Nanobody variants against the DnaJ J domain

The target was the J domain of chaperone protein DnaJ from Lactobacillus delbrueckii subsp. bulgaricus.

Target sequence: DYYDVLGVSRDASDAEISKAYRKLAKKYHPDLNHEAGAEEKYKEVNEAYEVLHDPQKRQQYDQFG

Starting nanobody, numbered sequentially along the chain: EVQLVESGGGLVKPGGSLRLSCAASGFTQGNYEMAWFRQAPGKEREFVSAILPADFTLYADSVKGRFTISRDNAKNSLYLQMNSLRAEDTAVYYCAARGIIYRKGRIEMYRVWGQGTLVTVSS

Predicted structure:
Amino acid sequence: DYYDVLGVSRDASDAEISKAYRKLAKKYHPDLNHEAGAEEKYKEVNEAYEVLHDPQKRQQYDQFG
Amino acid sequence: EVQLVESGGGLVKPGGSLRLSCAASGFTQGNYEMAWFRQAPGKEREFVSAILPADFTLYADSVKGRFTISRDNAKNSLYLQMNSLRAEDTAVYYCAARGIIYRKGRIEMYRVWGQGTLVTVSS
């Protein structure tokens, strides 16, 4: 679930989604975080943001998952 | 094909400033993460700064407060403003782009590198 990936509620505002993305993208950025699994988590964070930050993609995701 | 060309390197005294540029072609950089890396003689290439989609910026701790990354999507160009330069900033600076390919069921990431521009900070 993309909301779980970003750690926000399904009712999250655009601002909350952006804030969560920035925090997690910084935390798992593969050039700053060399721990195993960081790159994979970074991919997941970017995938979630790609869908949830776009109102049309978010509406489709909420409807069809 | 994606190509990156850096410019703006040179010799500067400690405390000085330089502005690096990176011209990108073969893609619209606003859809990509863009970054600067550097490699000092005898050392591994290290991360300097990145600018992510929606212009979110990241910096290595060693350059925070001194370097500013920016981009101009209309000119498809990436910039690094370097202030308060120190001898340890001496390195070849590389522009890089990270592409994300969305395939059914997964994401793949890749990176493209420029050829580098030399920055020398010396008295």
């Amino acid at each position: 679930d993309y909301y779980d990936v970003l750690g926000v509620s399904r009712d999250a505002s655009d601002a909350e989604i952006s804030k969560a993305y920035r925090k997690l993208a910084k935390k798992y950025h593969p050039d700053l975080n060399h721990e195993a699994g960081a790159e994979e988590k970074y991919k997941e964070v970017n995938e979630a943001y790609e869908v949830l930050h776009d109102p049309q993609k978010r509406q489709q995701y909420d409807q069809f998952g | 094909e994606v190509q990156l060309v850096e410019s703006g390197g040179g010799l500067v005294k400690p405390g000085g400033s330089l502005r690096l540029s990176c011209a990108a072609s073969g893609f619209t950089q606003g859809n990509y993460e863009m970054a600067w890396f550097r490699q000092a003689p005898g050392k591994e290439r290290e991360f300097v700064s990145a600018i992510l989609p929606a212009d979110f910026t990241l910096y290595a701790d060693s350059v925070k407060g001194r370097f500013t990354i920016s981009r101009d999507n209309a000119k498809n160009s990436l910039y690094l403003q370097m202030n308060s330069l120190r001898a340890e900033d001496t390195a070849v600076y590389y522009c890089a782009a990270r592409g994300i390919i969305y395939r059914k069921g997964r994401i793949e990431m890749y990176r493209v590198w420029g050829q580098g521009t030399l920055v020398t900070v010396s008295s």

All structures and binding effects described here came from a model, and none was measured in an experiment.

1. Tyr102Arg, in the binder's CDR3, left computed binding about where it was. The tyrosine had rested against target Glu50, whereas the arginine only grazed target Glu47 and formed no salt bridge despite its acidic surroundings. Elsewhere, binder Phe47 picked up a contact with target His29, and binder Leu52 one with target Tyr21. These shifts brought no net advantage, and the starting design remained the incumbent.

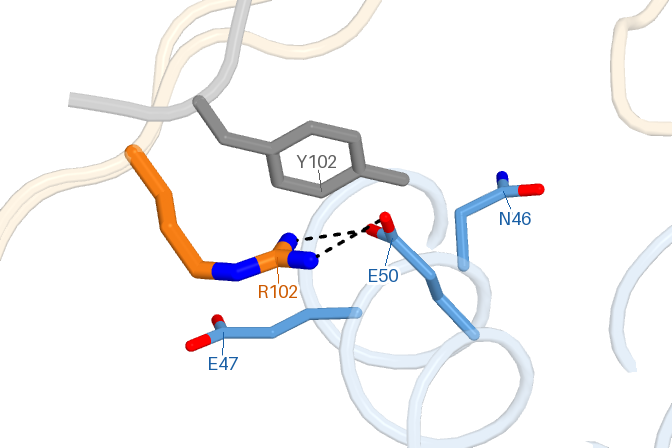
Tyr102Arg with target Asn46, Glu47 and Glu50, showing the old side chain in gray, the new one in orange and the target's residues in blue. Only one of the repeated predictions is pictured each time, with dashes for its possible hydrogen bonds; the discussion ignores those that don't recur across predictions.

2. Leu58Glu, in CDR2, made a poorer predicted binder than the incumbent. The leucine had nestled against target Lys26, His29 and Leu32, where a helix runs into a loop. The model could not place the glutamate version reliably, so there were no new contacts to compare. A charged carboxylate was probably a poor substitute for the leucine's nonpolar surface, even with a lysine nearby.

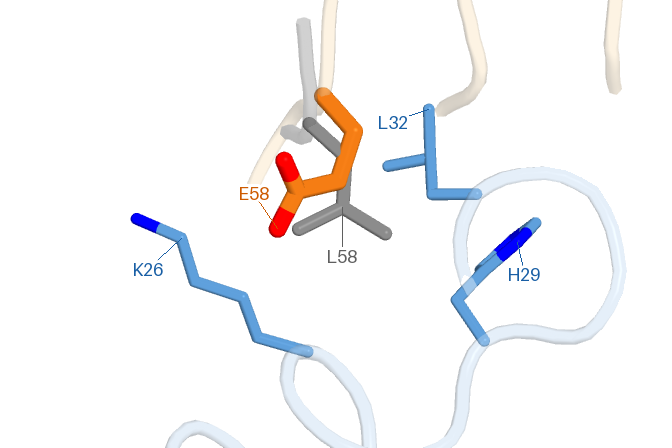
Leu58Glu with target Lys26, His29 and Leu32.

3. With Tyr102Asn, the candidate was about as likely to bind as the incumbent, by the model. The short amide gave up the ring's contact with target Glu50 and found no lasting partner, while the backbone of binder Ile107 gained a hydrogen bond to target Lys43. Since two very different replacements had been tolerated, the tyrosine seemed to contribute little in this background. The mutation was not kept.

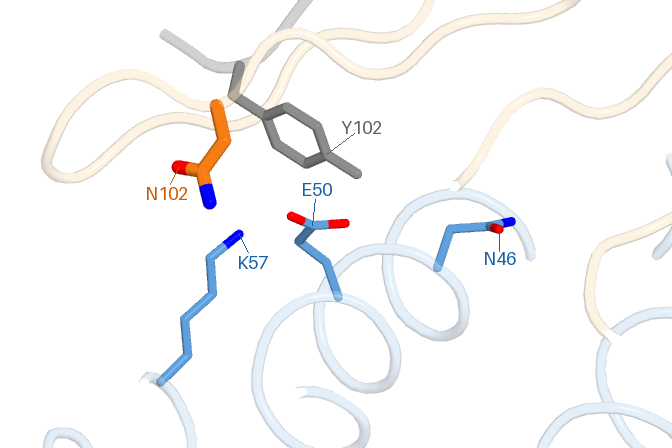
Tyr102Asn with target Asn46, Glu50 and Lys57.

4. Ala54Ser, in CDR2, made no appreciable difference to computed binding. The alanine had lain at the fringe of target Arg22 and Tyr49, and the serine brushed those two and Tyr21 without using its hydroxyl for a hydrogen bond to the target. Binder Phe47 and Leu52 gained contacts with target His29 and Tyr21, respectively, while binder Glu33 lost its close fit against His29. The incumbent stayed.

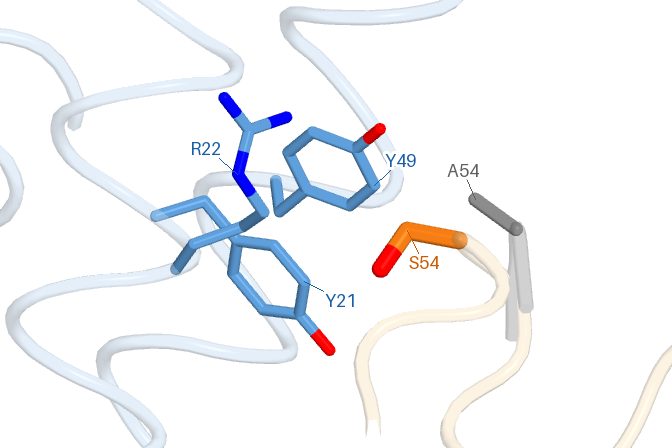
Ala54Ser with target Tyr21, Arg22 and Tyr49.

5. Gly99Phe, in CDR3, sent computed binding up, and this candidate became the incumbent. Neither the glycine nor the phenylalanine made a persistent contact with the target, so direct contacts did not explain the gain. Farther along the loop, binder Tyr102 now met target Asn46, and the backbone of binder Ile107 hydrogen-bonded to target Lys43. Replacing a flexible glycine with a bulky residue may have steadied CDR3 in a useful shape. The hydrogen bond was unlikely to be the whole reason, since it had also appeared in candidate 3 without benefit.

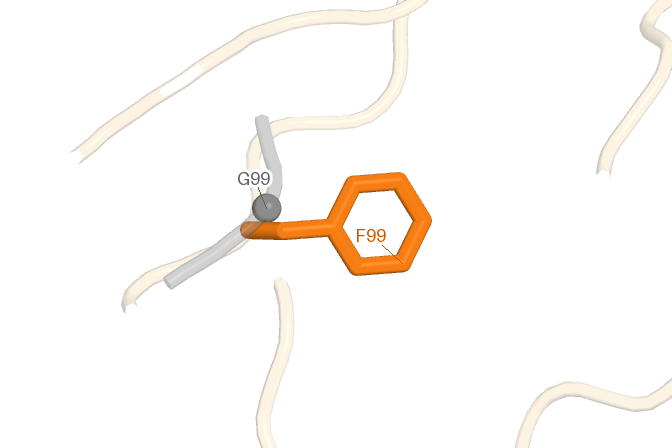
Gly99Phe, with no target residue near enough to be drawn.

6. Leu58Asn produced a far poorer predicted binder than the new incumbent. The asparagine still reached target Lys26 and Leu32 but lost the leucine's contact with His29. The two side chains are similar in size, which pointed to polarity as the problem, because an amide is costly to bury without hydrogen-bond partners. Together with the glutamate result, this suggested that binder position 58 needed a hydrophobic side chain.

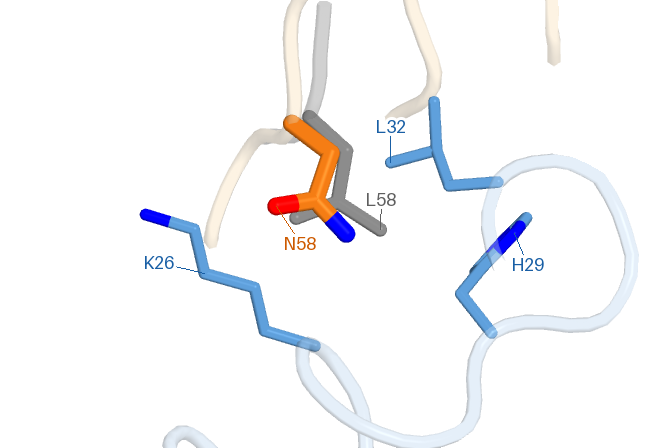
Leu58Asn with target Lys26, His29 and Leu32.

7. After Leu52Val, in CDR2, computed binding went down. In the incumbent, the leucine sat against target His29, while the valine made only glancing contact with His29 and Tyr42. Valine is also hydrophobic, but it is shorter and branches closer to the backbone, so the loss probably came from insufficient reach. Leucine was retained.

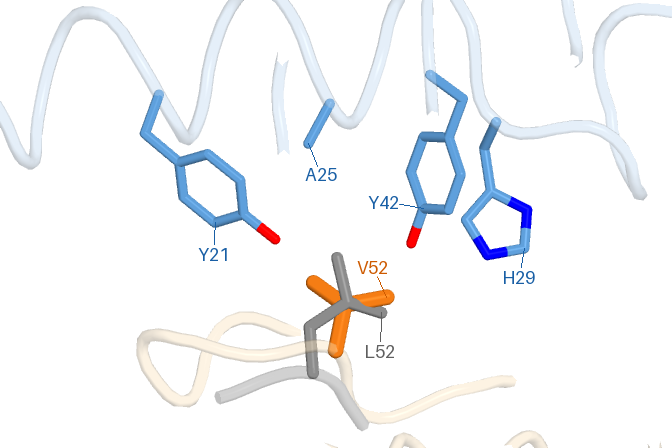
Leu52Val with target Tyr21, Ala25, His29 and Tyr42.

8. Glu33Phe, in CDR1, left the candidate much less likely to bind, by the model. The glutamate had hydrogen-bonded to target His29 and Tyr42 and lain against the histidine, although it was also near the like charge of target Asp31. No dependable arrangement emerged for the phenylalanine version. Its ring could not have supplied those hydrogen bonds, and it may also have been too bulky for this polar spot.

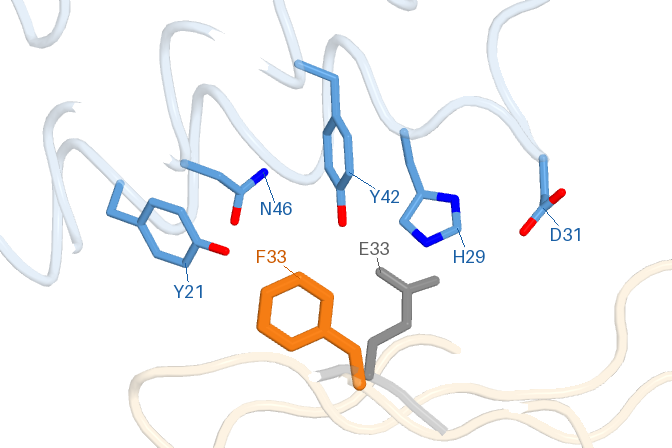
Glu33Phe with target Tyr21, His29, Asp31, Tyr42 and Asn46.

9. Ala50His, in CDR2, gave a poorer predicted binder. The alanine had only skimmed target His29, whereas the histidine pressed against it and hydrogen-bonded to target Asp31. Binder Glu33 was also no longer close to that aspartate's charge. However, binder Phe47 lost its contact with Asp31, and binder Leu58 lost its contact with His29. The larger side chain seemed to win its own interactions by disturbing those of its neighbors, and alanine stayed.

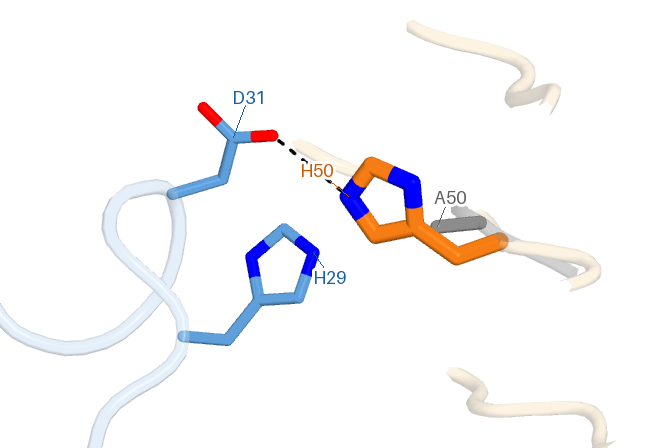
Ala50His with target His29 and Asp31.

10. Lys104Gly, in CDR3, left computed binding essentially unchanged. Neither residue engaged the target consistently, and the contact between binder Tyr102 and target Asn46 disappeared at no evident cost. The lysine's positive charge apparently did little from this position, and the incumbent was kept.

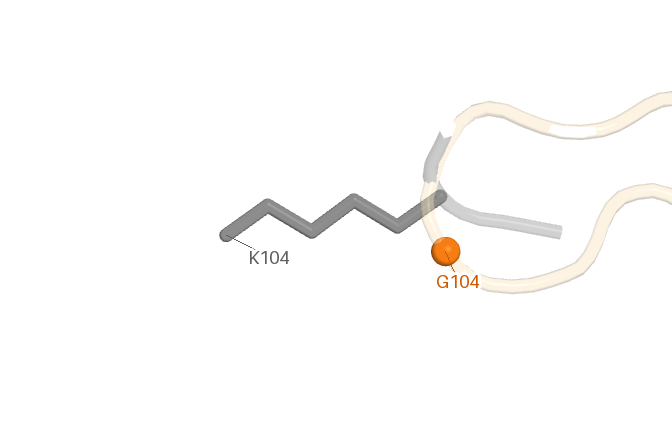
Lys104Gly, with no target residue near enough to be drawn.

11. Phe56Ala, in CDR2, yielded a better predicted binder, and the incumbent now carried Phe56Ala/Gly99Phe. The alanine touched target Arg22 and Lys26, just as the phenylalanine had. Its neighbors gained contacts along the same target helix: binder Leu52 with Ala25, Pro53 with Tyr21, and Ala54 with Arg22. A reasonable reading was that the large ring had held CDR2 away from the helix, and that a methyl group let the loop settle closer.

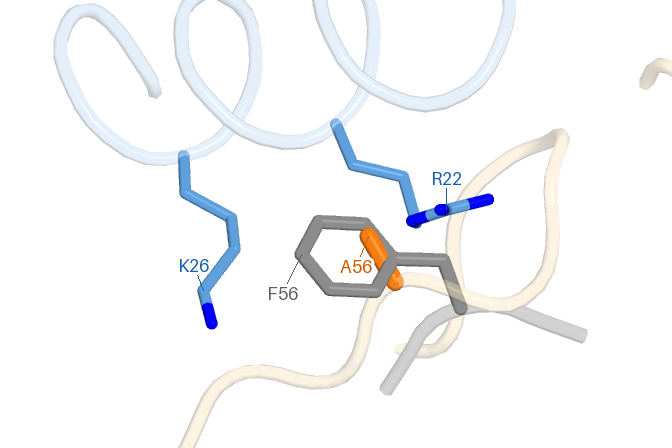
Phe56Ala with target Arg22 and Lys26.

12. With Tyr59Phe, in CDR2, the candidate was neither more nor less likely to bind, by the model. Both rings made only marginal contact with target Leu32. The tyrosine's hydroxyl had no hydrogen-bond partner on the target, which probably explained why removing it mattered so little. The mutation was not carried forward.

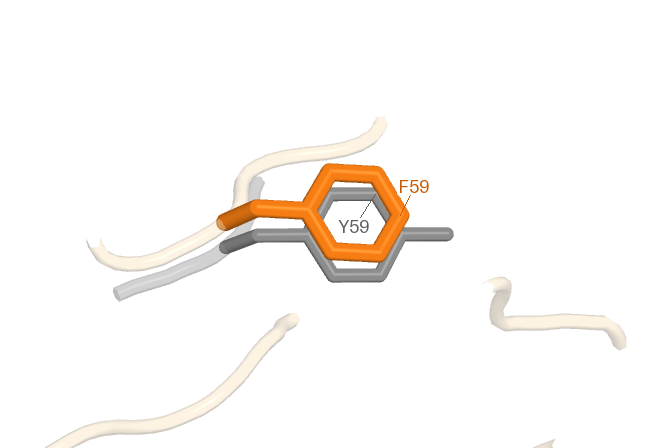
Tyr59Phe, with no target residue near enough to be drawn.

13. Glu33Val drove computed binding sharply down. The valine lost the hydrogen bonds to target His29 and Tyr42, along with the close fit against the histidine, and kept only a faint touch on Tyr42. Any relief from removing a negative charge near target Asp31 did not compensate. A small nonpolar residue had now fared very badly, as a large one had, which implicated the missing hydrogen bonds more than bulk.

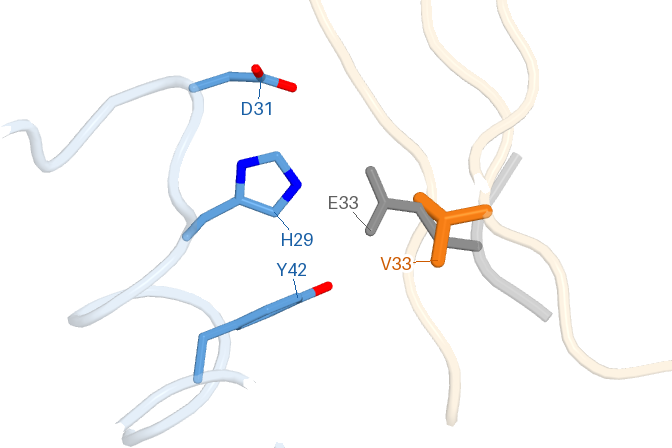
Glu33Val with target His29, Asp31 and Tyr42.

14. Tyr102Arg, this time on the Phe56Ala/Gly99Phe background, raised computed binding and joined the incumbent. Here the tyrosine had lain against target Asn46, Glu47 and Glu50 and hydrogen-bonded to the backbone of Asn46. The arginine traded all of that for a salt bridge with Glu47, a good match for this acidic stretch of helix. In candidate 1, the same mutation had been neutral and had scarcely reached that glutamate. The intervening mutations may have positioned the loop so that the charges could pair, though no candidate showed whether one or both were needed.

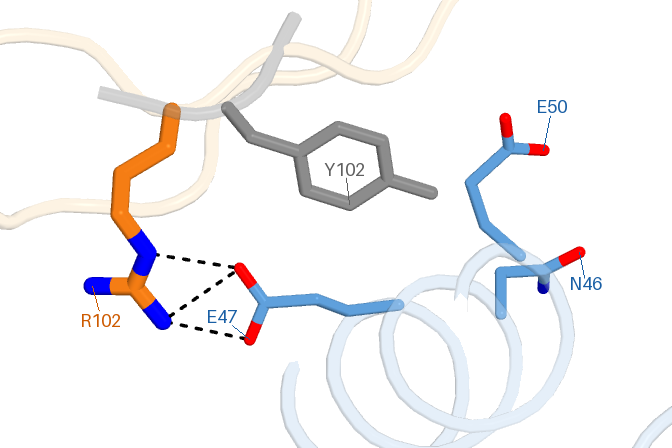
Tyr102Arg with target Asn46, Glu47 and Glu50.

15. Glu33Asp made the candidate less likely to bind, by the model. The aspartate kept the hydrogen bonds to target His29 and Tyr42 and avoided the charge of target Asp31, but it no longer fitted snugly against His29. Binder Asn31 gained contact with target Asn46, including a hydrogen bond to its backbone, and binder Arg98 gained a hydrogen bond to His29. Keeping the carboxylate probably made the drop milder than with valine or phenylalanine, but glutamate's extra methylene still seemed to matter, and glutamate stayed.

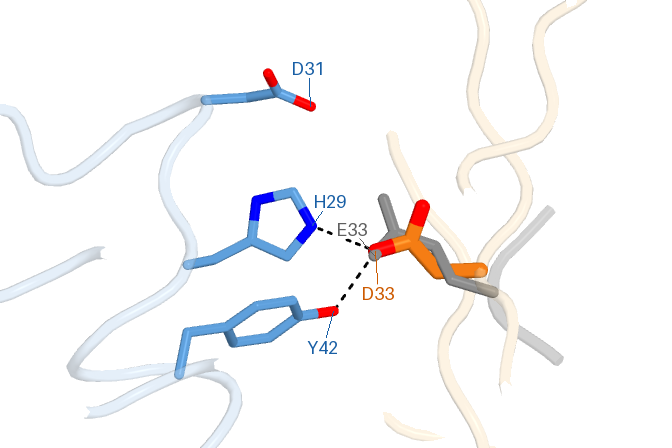
Glu33Asp with target His29, Asp31 and Tyr42.

16. With Ile107Thr, in CDR3, computed binding fell. The isoleucine had spread across target Lys43, Glu44 and Glu47. The threonine kept the contact with Lys43 and the backbone hydrogen bond to it, but exchanged the packing against the glutamates for a hydrogen bond to Glu47. The backbone of binder Ala54 also gained a hydrogen bond to target Arg22. Even charged side chains have nonpolar stems, and covering them was apparently worth more here than the added polar bonds.

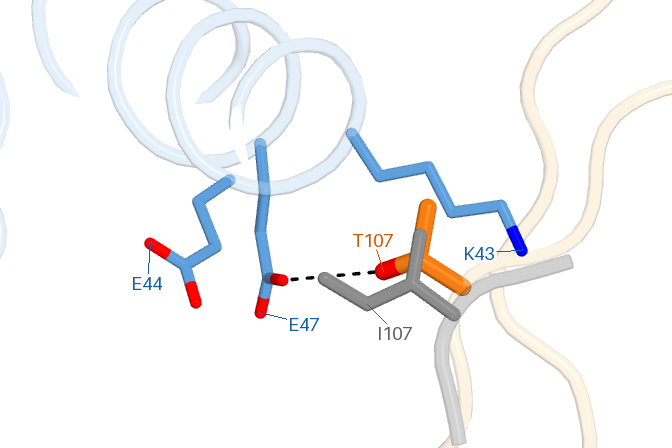
Ile107Thr with target Lys43, Glu44 and Glu47.

17. Met109Phe, in CDR3, resulted in a poorer predicted binder. The methionine had stretched along target Glu39, Tyr42 and Lys43, while the phenylalanine kept Tyr42 and Lys43 but lost Glu39. A flexible, unbranched chain could probably follow this helical surface more closely than a rigid ring. The incumbent was unchanged.

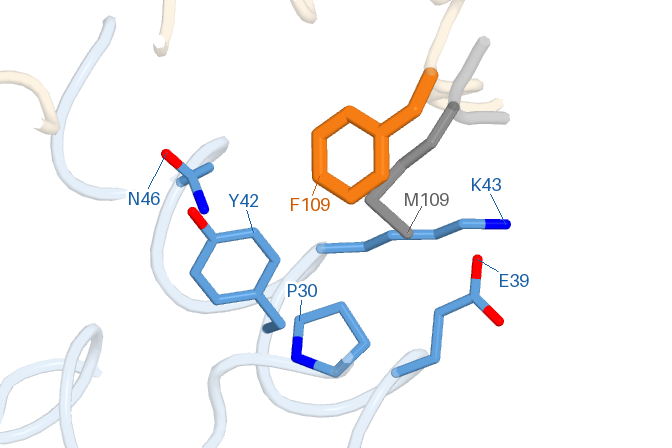
Met109Phe with target Pro30, Glu39, Tyr42, Lys43 and Asn46.

The best design overall was candidate 14, Phe56Ala/Gly99Phe/Tyr102Arg. It was a far better predicted binder than the starting nanobody, and its interface was modelled with confidence.

Final sequence: EVQLVESGGGLVKPGGSLRLSCAASGFTQGNYEMAWFRQAPGKEREFVSAILPADATLYADSVKGRFTISRDNAKNSLYLQMNSLRAEDTAVYYCAARFIIRRKGRIEMYRVWGQGTLVTVSS

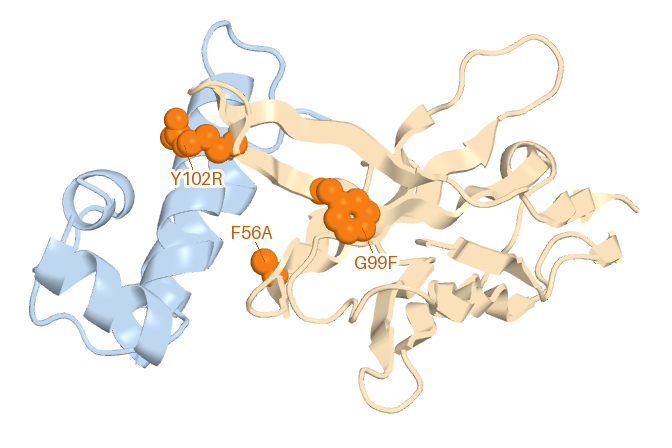
The whole final complex, with the target in pale blue, the binder in pale orange and the side chains of Phe56Ala/Gly99Phe/Tyr102Arg as orange spheres.

Around target His29, Asp31 and Tyr42, the predictions favored a precise polar fit. Binder position 33 did best as glutamate, which combined hydrogen bonds to His29 and Tyr42 with enough length to lie against the histidine. Binder Arg98 and Arg111 formed salt bridges with target Asp31, and framework Phe37 and Phe47 also sat against it, although no mutation tested those four positions.

Along the target surface from Tyr21 to Leu32, the model preferred a closely fitting, nonpolar CDR2, with leucines at binder positions 52 and 58 for reach and alanines at 50 and 56 to leave room. On the helix bearing target Glu39, Lys43 and Glu47, it favored methionine at binder position 109 and isoleucine at 107. It also favored phenylalanine over glycine at 99, possibly for loop shape, and arginine at 102 once that residue could pair with Glu47.

By these predictions, the changes most worth avoiding were a nonpolar residue at binder position 33 and a polar one at 58. Shorter side chains at 33 or 52, a threonine at 107, and the bulky rings tried at 50, 56 and 109 were also disfavored. Added hydrogen bonds did not raise computed binding in the candidates that gave up existing packing to make them.